Engineer: What is the target, and where does the binder sit?

Analyst: It is RelE, the toxin of a bacterial addiction module. Our nanobody covers a surface of helices and strands, including the target's N-terminal strand and C-terminal helix. All structures and outcomes here are computed, so every binding effect is a prediction.

Engineer: Here are the sequences, numbered sequentially rather than by an antibody scheme.

Target: MVRIFVQTLSYMKLLDEKNITGLQEMIEDIILKNPHAGDVIPGLGGLRKLRVADPNRKKGKRGGLRILYLDVPKRELIYLIYLYGKDESENISNDVKKRIFTLVKAIKGE

Starting nanobody: QVQLVESGGGLVRTGGSLRLSCAASGSGSDIFVAKWYRQAPGLQREWIATIFPGGDTSYASSVEGRFTGSRENEETVYLYLNNLEPEDTAVYYCEVVVDLTFQLYWGQGTQVTVSS

A model of the two together, with the target as the first chain:
Amino acid sequence: MVRIFVQTLSYMKLLDEKNITGLQEMIEDIILKNPHAGDVIPGLGGLRKLRVADPNRKKGKRGGLRILYLDVPKRELIYLIYLYGKDESENISNDVKKRIFTLVKAIKGE
Amino acid sequence: QVQLVESGGGLVRTGGSLRLSCAASGSGSDIFVAKWYRQAPGLQREWIATIFPGGDTSYASSVEGRFTGSRENEETVYLYLNNLEPEDTAVYYCEVVVDLTFQLYWGQGTQVTVSS
Repeated sequence: MVRIFVQTLSYMKLLDEKNITGLQEMIEDIILKNPHAGDVIPGLGGLRKLRVADPNRKKGKRGGLRILYLDVPKRELIYLIYLYGKDESENISNDVKKRIFTLVKAIKGE
Repeated sequence: QVQLVESGGGLVRTGGSLRLSCAASGSGSDIFVAKWYRQAPGLQREWIATIFPGGDTSYASSVEGRFTGSRENEETVYLYLNNLEPEDTAVYYCEVVVDLTFQLYWGQGTQVTVSS
């Protein structure tokens, strides 16, 4: 499969704040193996949410990370848009959703 | 606070060329996606080109092959207008989504006038 990853500054900042060695490589490997691994989020233009266990955590503790990404097969691109921890919120805020939807529309709505 | 400024418009003859510029300034002004639009008198605003992250571009069929969009850096994009025709006369606008906040901004436009 041919895909190039494009990260937003928001994603990169949030990734760095987690300070988890090898996290970006793990995320890329999961998505390259299956671009449909994340569930489609209703109403956000095909944006997907991937749930990933923290590789450095003790087993079974407060767990995972959520990666918001968009697969654009026609342009062979995967956009890594946002990242957050499960312990921060079950869902991202409506304000963040609205901003992400603006970005998704801009990417897709030629 | 982000501000966009379009520039580079002017009066040119049929067959001429112009380079339009869209420059973002202010805190958090890195451009993620830029789009160029134009609006001729009495017509609706028309999408012309999209400049994606990493420099990939797409174009409306009406300008493909004559217009080229490019990214100079994180805050500036260009639209090269070649082989201009009187039908290309319009105010040209850029619309950007900035990276950090995903907020959308418009410029005030730059006038392009093509004489026969």

Suppose we introduce G54K and D99M together. What happens to binding?

Analyst: Predicted binding decreases. The binder's Gly54 has no steady contact, while its Asp99 rests against target Thr8 and Leu9 and hydrogen-bonds to the Leu9 backbone. The mutant has no reliable pose, and neither edit can be blamed separately yet.

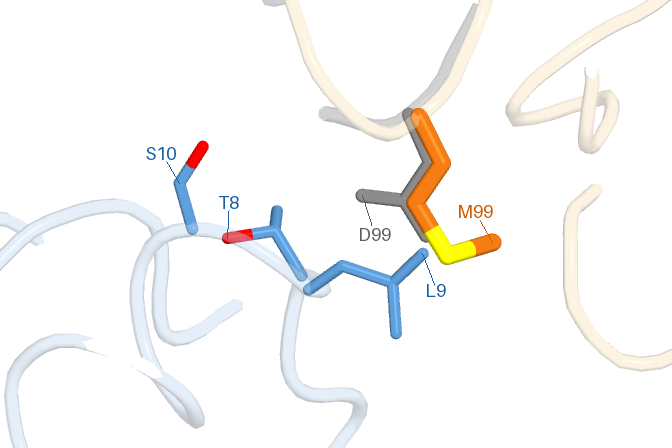
D99M overlaid on the earlier pose near target Thr8, Leu9 and Ser10, with the old side chain gray, the new one orange and target residues blue. Dashes in these pictures mark polar contacts in a single prediction; the text goes by what most predictions agree on, which may be fewer bonds.

Engineer: Does G54K alone tighten or loosen the modelled complex?

Analyst: It tightens it greatly. Lys54, in CDR2, reaches target Val6, probably using its hydrocarbon stem to cover surface that glycine cannot. That implicates D99M in the previous loss. This mutant becomes the parent sequence, the base for further edits.

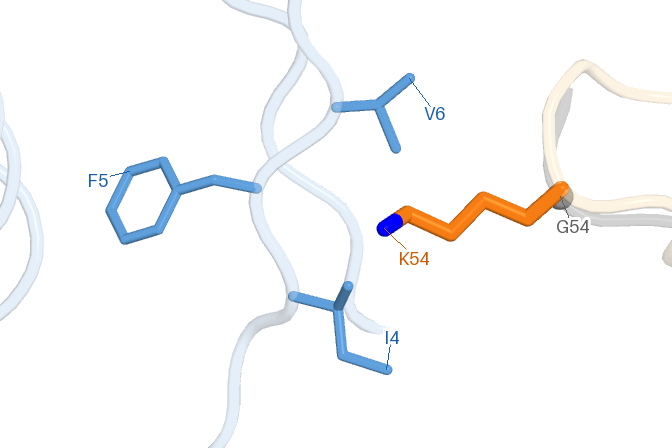
G54K beside target Ile4, Phe5 and Val6.

Engineer: Judge V33Y with P53L: does binding drop?

Analyst: Yes, predicted binding drops sharply, with no dependable pose. In the parent sequence, Val33 touches target Ala106, and Pro53 touches target Val6 and Tyr79. Either larger replacement might crowd the interface.

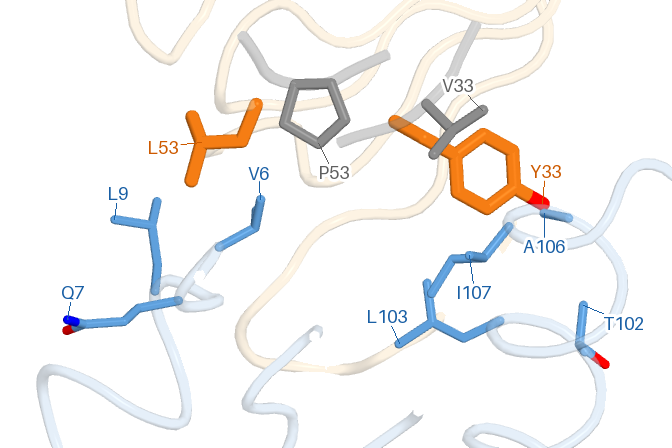
V33Y and P53L with target Val6, Tyr-facing neighbours aside, Gln7, Leu9, Thr102, Leu103, Ala106 and Ile107.

Engineer: Could Q103R weaken the interaction?

Analyst: Unlikely; it should stay similar. The binder's Gln103 has no steady partner. Arginine there lies against target Arg99, but repulsion between like charges may cancel the added contact. The parent sequence stays.

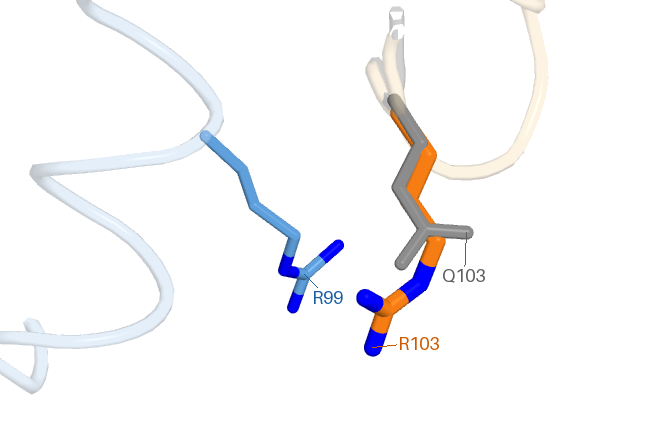
Q103R beside target Arg99.

Engineer: What happens with F102H?

Analyst: Predicted binding decreases steeply, and the pose becomes uncertain. Phe102, in CDR3, nestles among target Thr8, Ser10, Ile81, Arg99, Ile100 and Leu103. A smaller, more polar ring probably suits this largely hydrophobic pocket poorly.

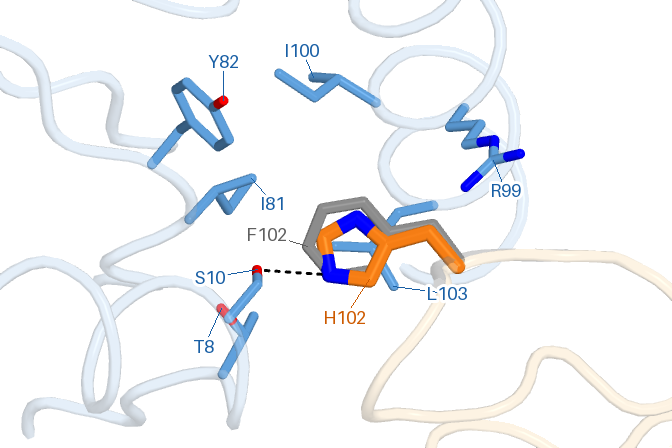
F102H among target Thr8, Ser10, Ile81, Tyr82, Arg99, Ile100 and Leu103.

Engineer: Does T50V tighten or loosen the complex?

Analyst: It loosens the modelled complex greatly, leaving no trustworthy pose. The binder's Thr50 only grazes target Glu110, so the contacts don't explain why replacing its hydroxyl with a methyl costs so much.

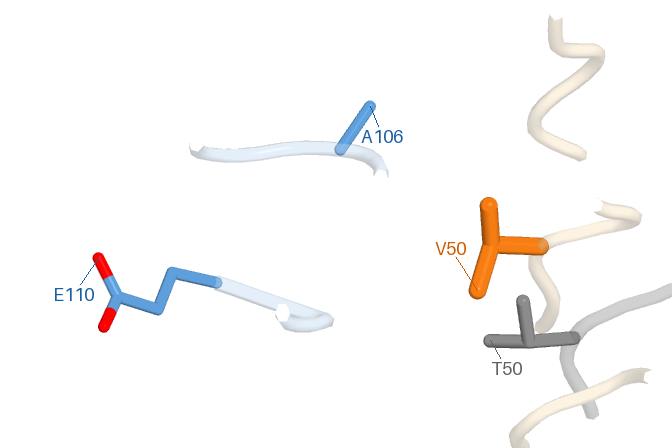
T50V near target Ala106 and Glu110.

Engineer: Does binding drop with D99W?

Analyst: Yes, heavily in the prediction, which settles on no clear pose. Tryptophan is probably too bulky to reproduce Asp99's hydrogen bond to the target's Leu9 backbone.

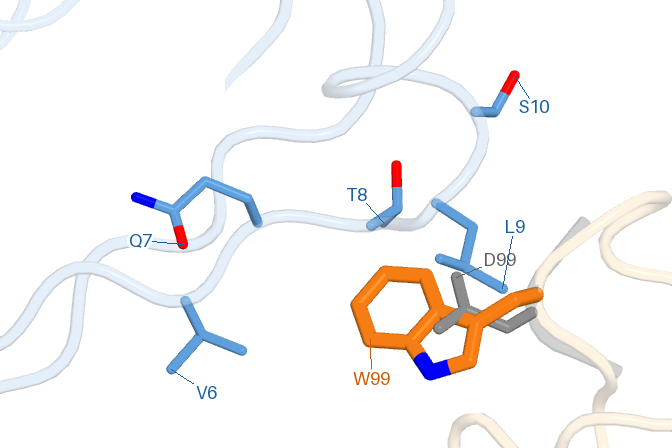
D99W overlaid on the earlier pose beside target Val6 through Ser10.

Engineer: Could D56E with V98S weaken the interaction?

Analyst: Unlikely; the model says the pair strengthens it. Asp56 only brushes target Arg75, and neither Glu56 nor either residue at binder position 98 makes steady contact. Elsewhere, the binder's Asp99 gains a backbone-to-backbone hydrogen bond with target Ser10 and its Leu100 reaches target Lys13, while its Trp47 leaves target Glu110. The benefit may be indirect, and neither edit is isolated. Both join the parent sequence.

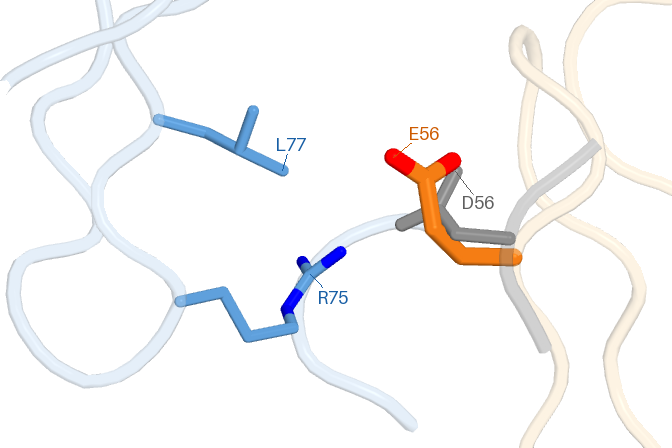
D56E near target Arg75 and Leu77.

Engineer: Suppose we now introduce D99M by itself. What happens?

Analyst: Predicted binding decreases sharply. Methionine still touches target Thr8 and Leu9, but loses the side-chain hydrogen bond, and its backbone pairs with Leu9 instead of Ser10. Nonpolar contact apparently cannot replace that bonding arrangement.

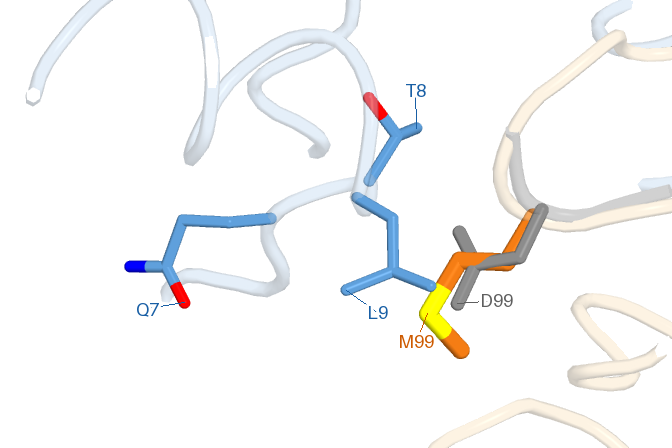
D99M beside target Gln7, Thr8 and Leu9.

Engineer: Does T101K tighten or loosen the complex?

Analyst: It loosens the computed complex considerably. Thr101's backbone hydrogen-bonds to target Arg99, whereas lysine makes no steady contact, perhaps repelled by that arginine. The binder's Phe52 also loses target Ile107, its Pro53 loses target Val6, and its Asp99 bonds differently to target Ser10. A new salt bridge from binder Glu56 to target Arg75 doesn't compensate.

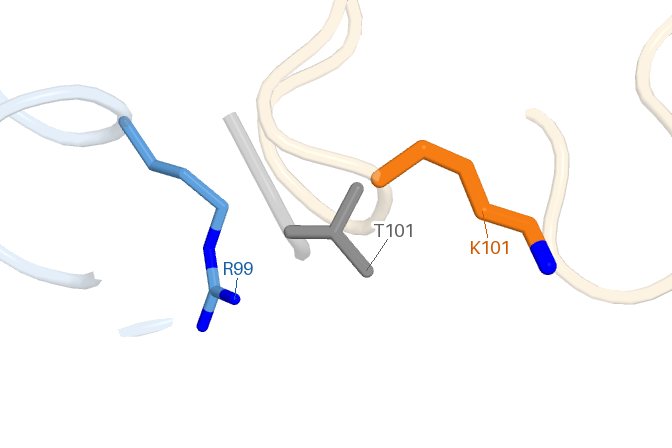
T101K near target Arg99.

Engineer: Judge D99S with L104G: does binding drop?

Analyst: No, predicted binding climbs. Ser99 gives up packing against target Leu9 but keeps the Thr8 contact and the hydrogen bonds to Leu9 and Ser10, so a small hydroxyl seems sufficient. Gly104 loses leucine's contact with target Thr102, and the binder's Thr101 loses its bond to target Arg99. Meanwhile, binder Phe52 reaches target Gly109, and binder Glu56 forms a salt bridge with target Arg75. The edits can't be credited separately, and both enter the parent sequence.

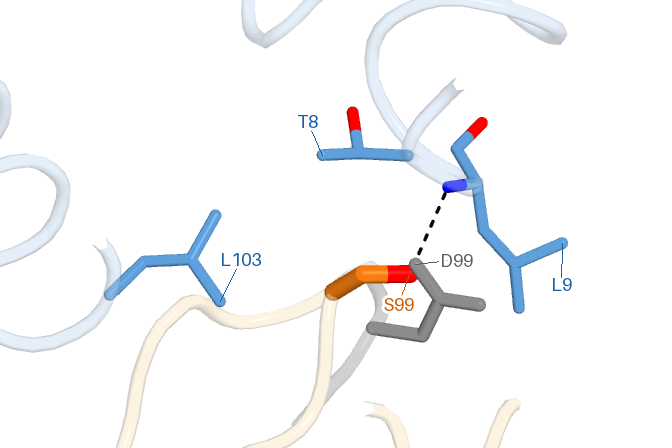
D99S beside target Thr8, Leu9 and Leu103.

Engineer: Could V33I with S99M weaken the interaction?

Analyst: Yes, it likely weakens it severely, and no convincing pose emerges. Isoleucine adds bulk where Val33 meets target Ala106, and methionine removes the hydroxyl that bonds to target Leu9. Earlier results make methionine the likelier cause.

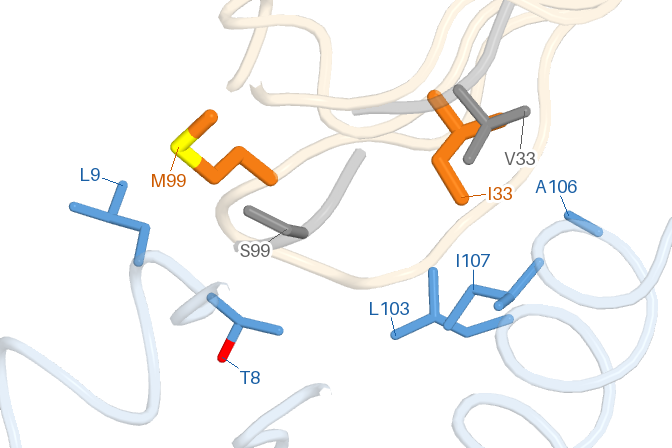
S99M and V33I with target Thr8, Leu9, Leu103, Ala106 and Ile107.

Engineer: What happens with S58E and Q103R?

Analyst: Predicted binding stays about the same. Neither serine nor glutamate at binder position 58 engages the target steadily. Arg103 presses against target Arg99, which glutamine only skims, and the binder's Thr101 regains its bond there, but the like charges may offset this. Neither edit is kept.

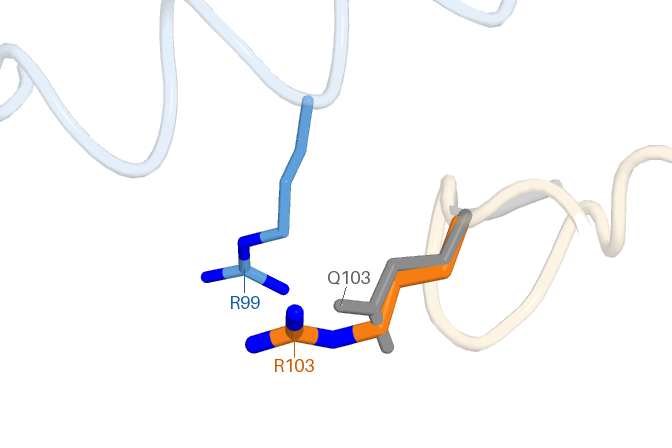
Q103R next to target Arg99.

Engineer: Does S99M alone tighten or loosen the complex?

Analyst: It loosens the modelled complex greatly, with no reliable pose. Losing the small hydrogen-bonding side chain beside target Leu9 seems enough to explain the V33I pairing's loss, leaving V33I's own effect unknown.

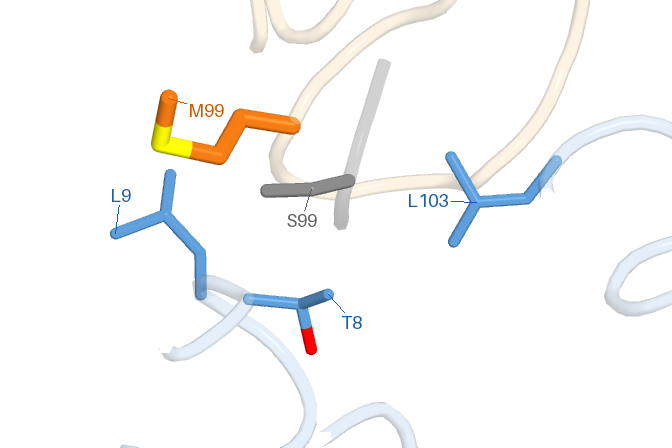
S99M beside target Thr8, Leu9 and Leu103.

Engineer: Judge S58E with S99M: does binding drop?

Analyst: Yes, predicted binding drops steeply, and the pose is again uncertain. Binder position 58 has no steady contact in the parent sequence, and glutamate there doesn't offset the methionine.

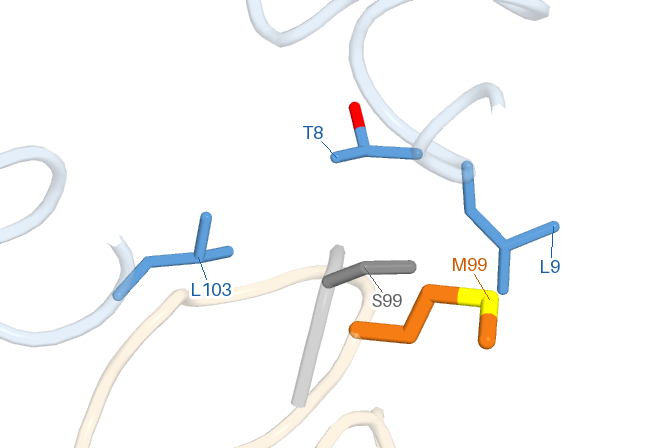
S99M, from the pairing with S58E, near target Thr8, Leu9 and Leu103.

Engineer: Could S99M with G104A weaken the interaction?

Analyst: Yes, it likely weakens it greatly, without a dependable pose. The binder's Gly104 makes no steady contact, and S99M alone produces a large predicted loss, so this says little about alanine.

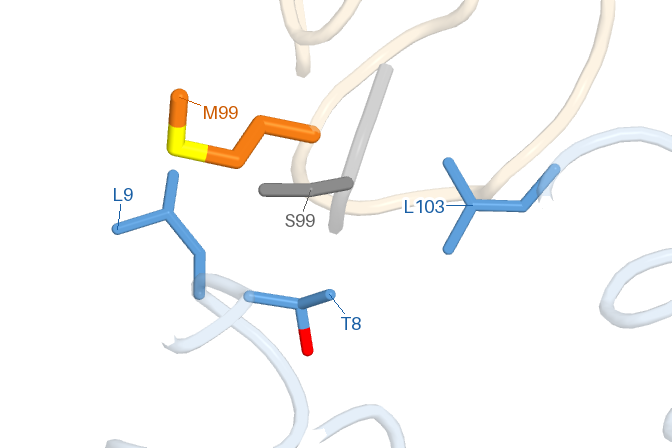
S99M, from the pairing with G104A, near target Thr8, Leu9 and Leu103.

Engineer: Suppose we introduce F102R. What happens?

Analyst: Predicted binding decreases sharply, and no clear pose remains. Phe102's pocket now also includes target Tyr82. Arginine would put positive charge among hydrophobic residues and beside target Arg99, probably another poor substitute for a nonpolar ring.

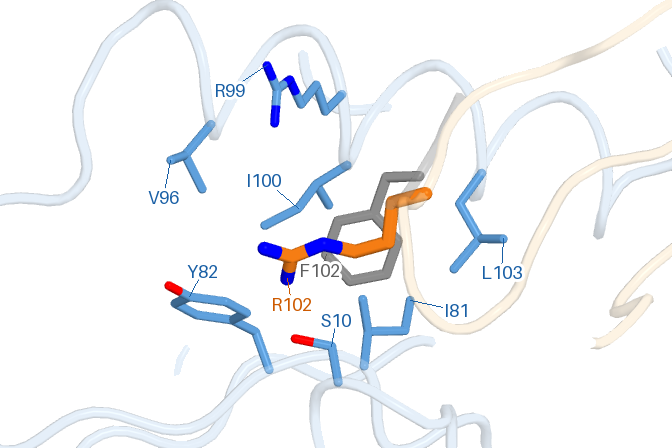
F102R overlaid on the earlier pose among target Ser10, Ile81, Tyr82, Val96, Arg99, Ile100 and Leu103.

Engineer: Do D30G and F52Y together tighten or loosen the complex?

Analyst: They loosen the computed complex markedly, leaving its pose unresolved. Asp30 touches target Leu9, while Phe52 lies against target Arg75, Ile107 and Gly109. Glycine may free CDR1 too much, or tyrosine's hydroxyl may not fit; this pair cannot tell us which.

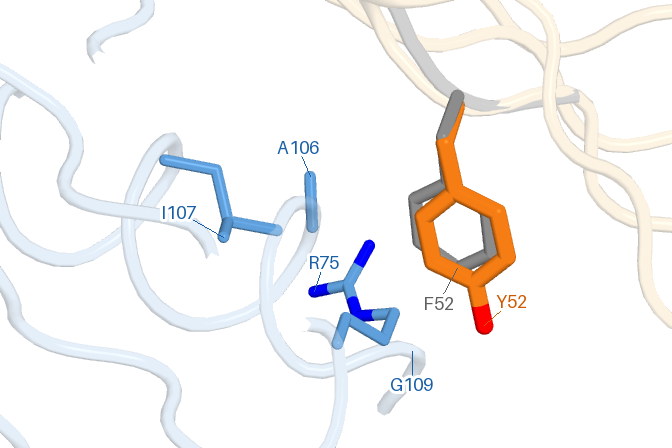
F52Y overlaid on the earlier pose near target Arg75, Ala106, Ile107 and Gly109.

Engineer: Does binding drop with Q103R alone on this parent sequence?

Analyst: No, predicted binding holds steady. Arg103 again turns a glancing touch on target Arg99 into closer contact and restores the binder's Thr101 bond, probably at the cost of charge repulsion. It isn't kept.

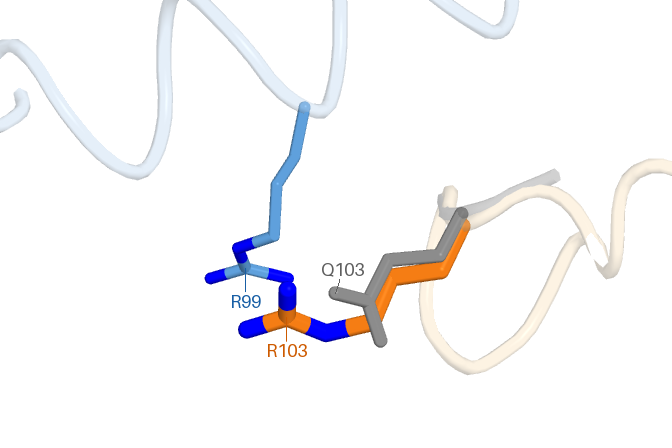
Q103R alongside target Arg99.

Engineer: Which design is best overall?

Analyst: The one carrying G54K, D56E, V98S, D99S and L104G. It has a confidently modelled interface and is predicted to bind far better than the start.

Final nanobody: QVQLVESGGGLVRTGGSLRLSCAASGSGSDIFVAKWYRQAPGLQREWIATIFPKGETSYASSVEGRFTGSRENEETVYLYLNNLEPEDTAVYYCEVVSSLTFQGYWGQGTQVTVSS

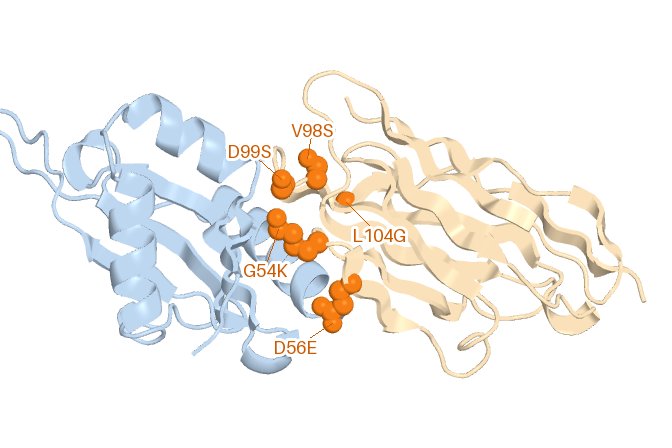
The whole final complex, with the target pale blue, the binder pale orange and side chains that differ from the start as orange spheres.

Engineer: So what does this target want from a binder?

Analyst: The predictions favor a hydrophobic core, with binder Phe102 in the pocket around target Ile81, Tyr82, Ile100 and Leu103. Binder Phe32, never varied, covers target Val6, Thr8, Tyr79, Leu103 and Ile107. Binder Val33, Phe52 and Val97 line the target's C-terminal helix, and binder Pro53 meets target Tyr79.

Around that core, they favor Lys54 reaching target Val6, the only gain traced to a single edit, and a small hydrogen-bonding residue at binder position 99, serine or aspartate, against the target's Leu9 backbone. Binder Glu56 pairs with target Arg75, though its own contribution is untested.

They disfavor methionine or tryptophan at binder position 99, histidine or arginine at 102, lysine at 101 and valine at 50, along with the pairs V33Y with P53L and D30G with F52Y. Arginine at binder position 103 adds contact beside a like charge, with no predicted gain.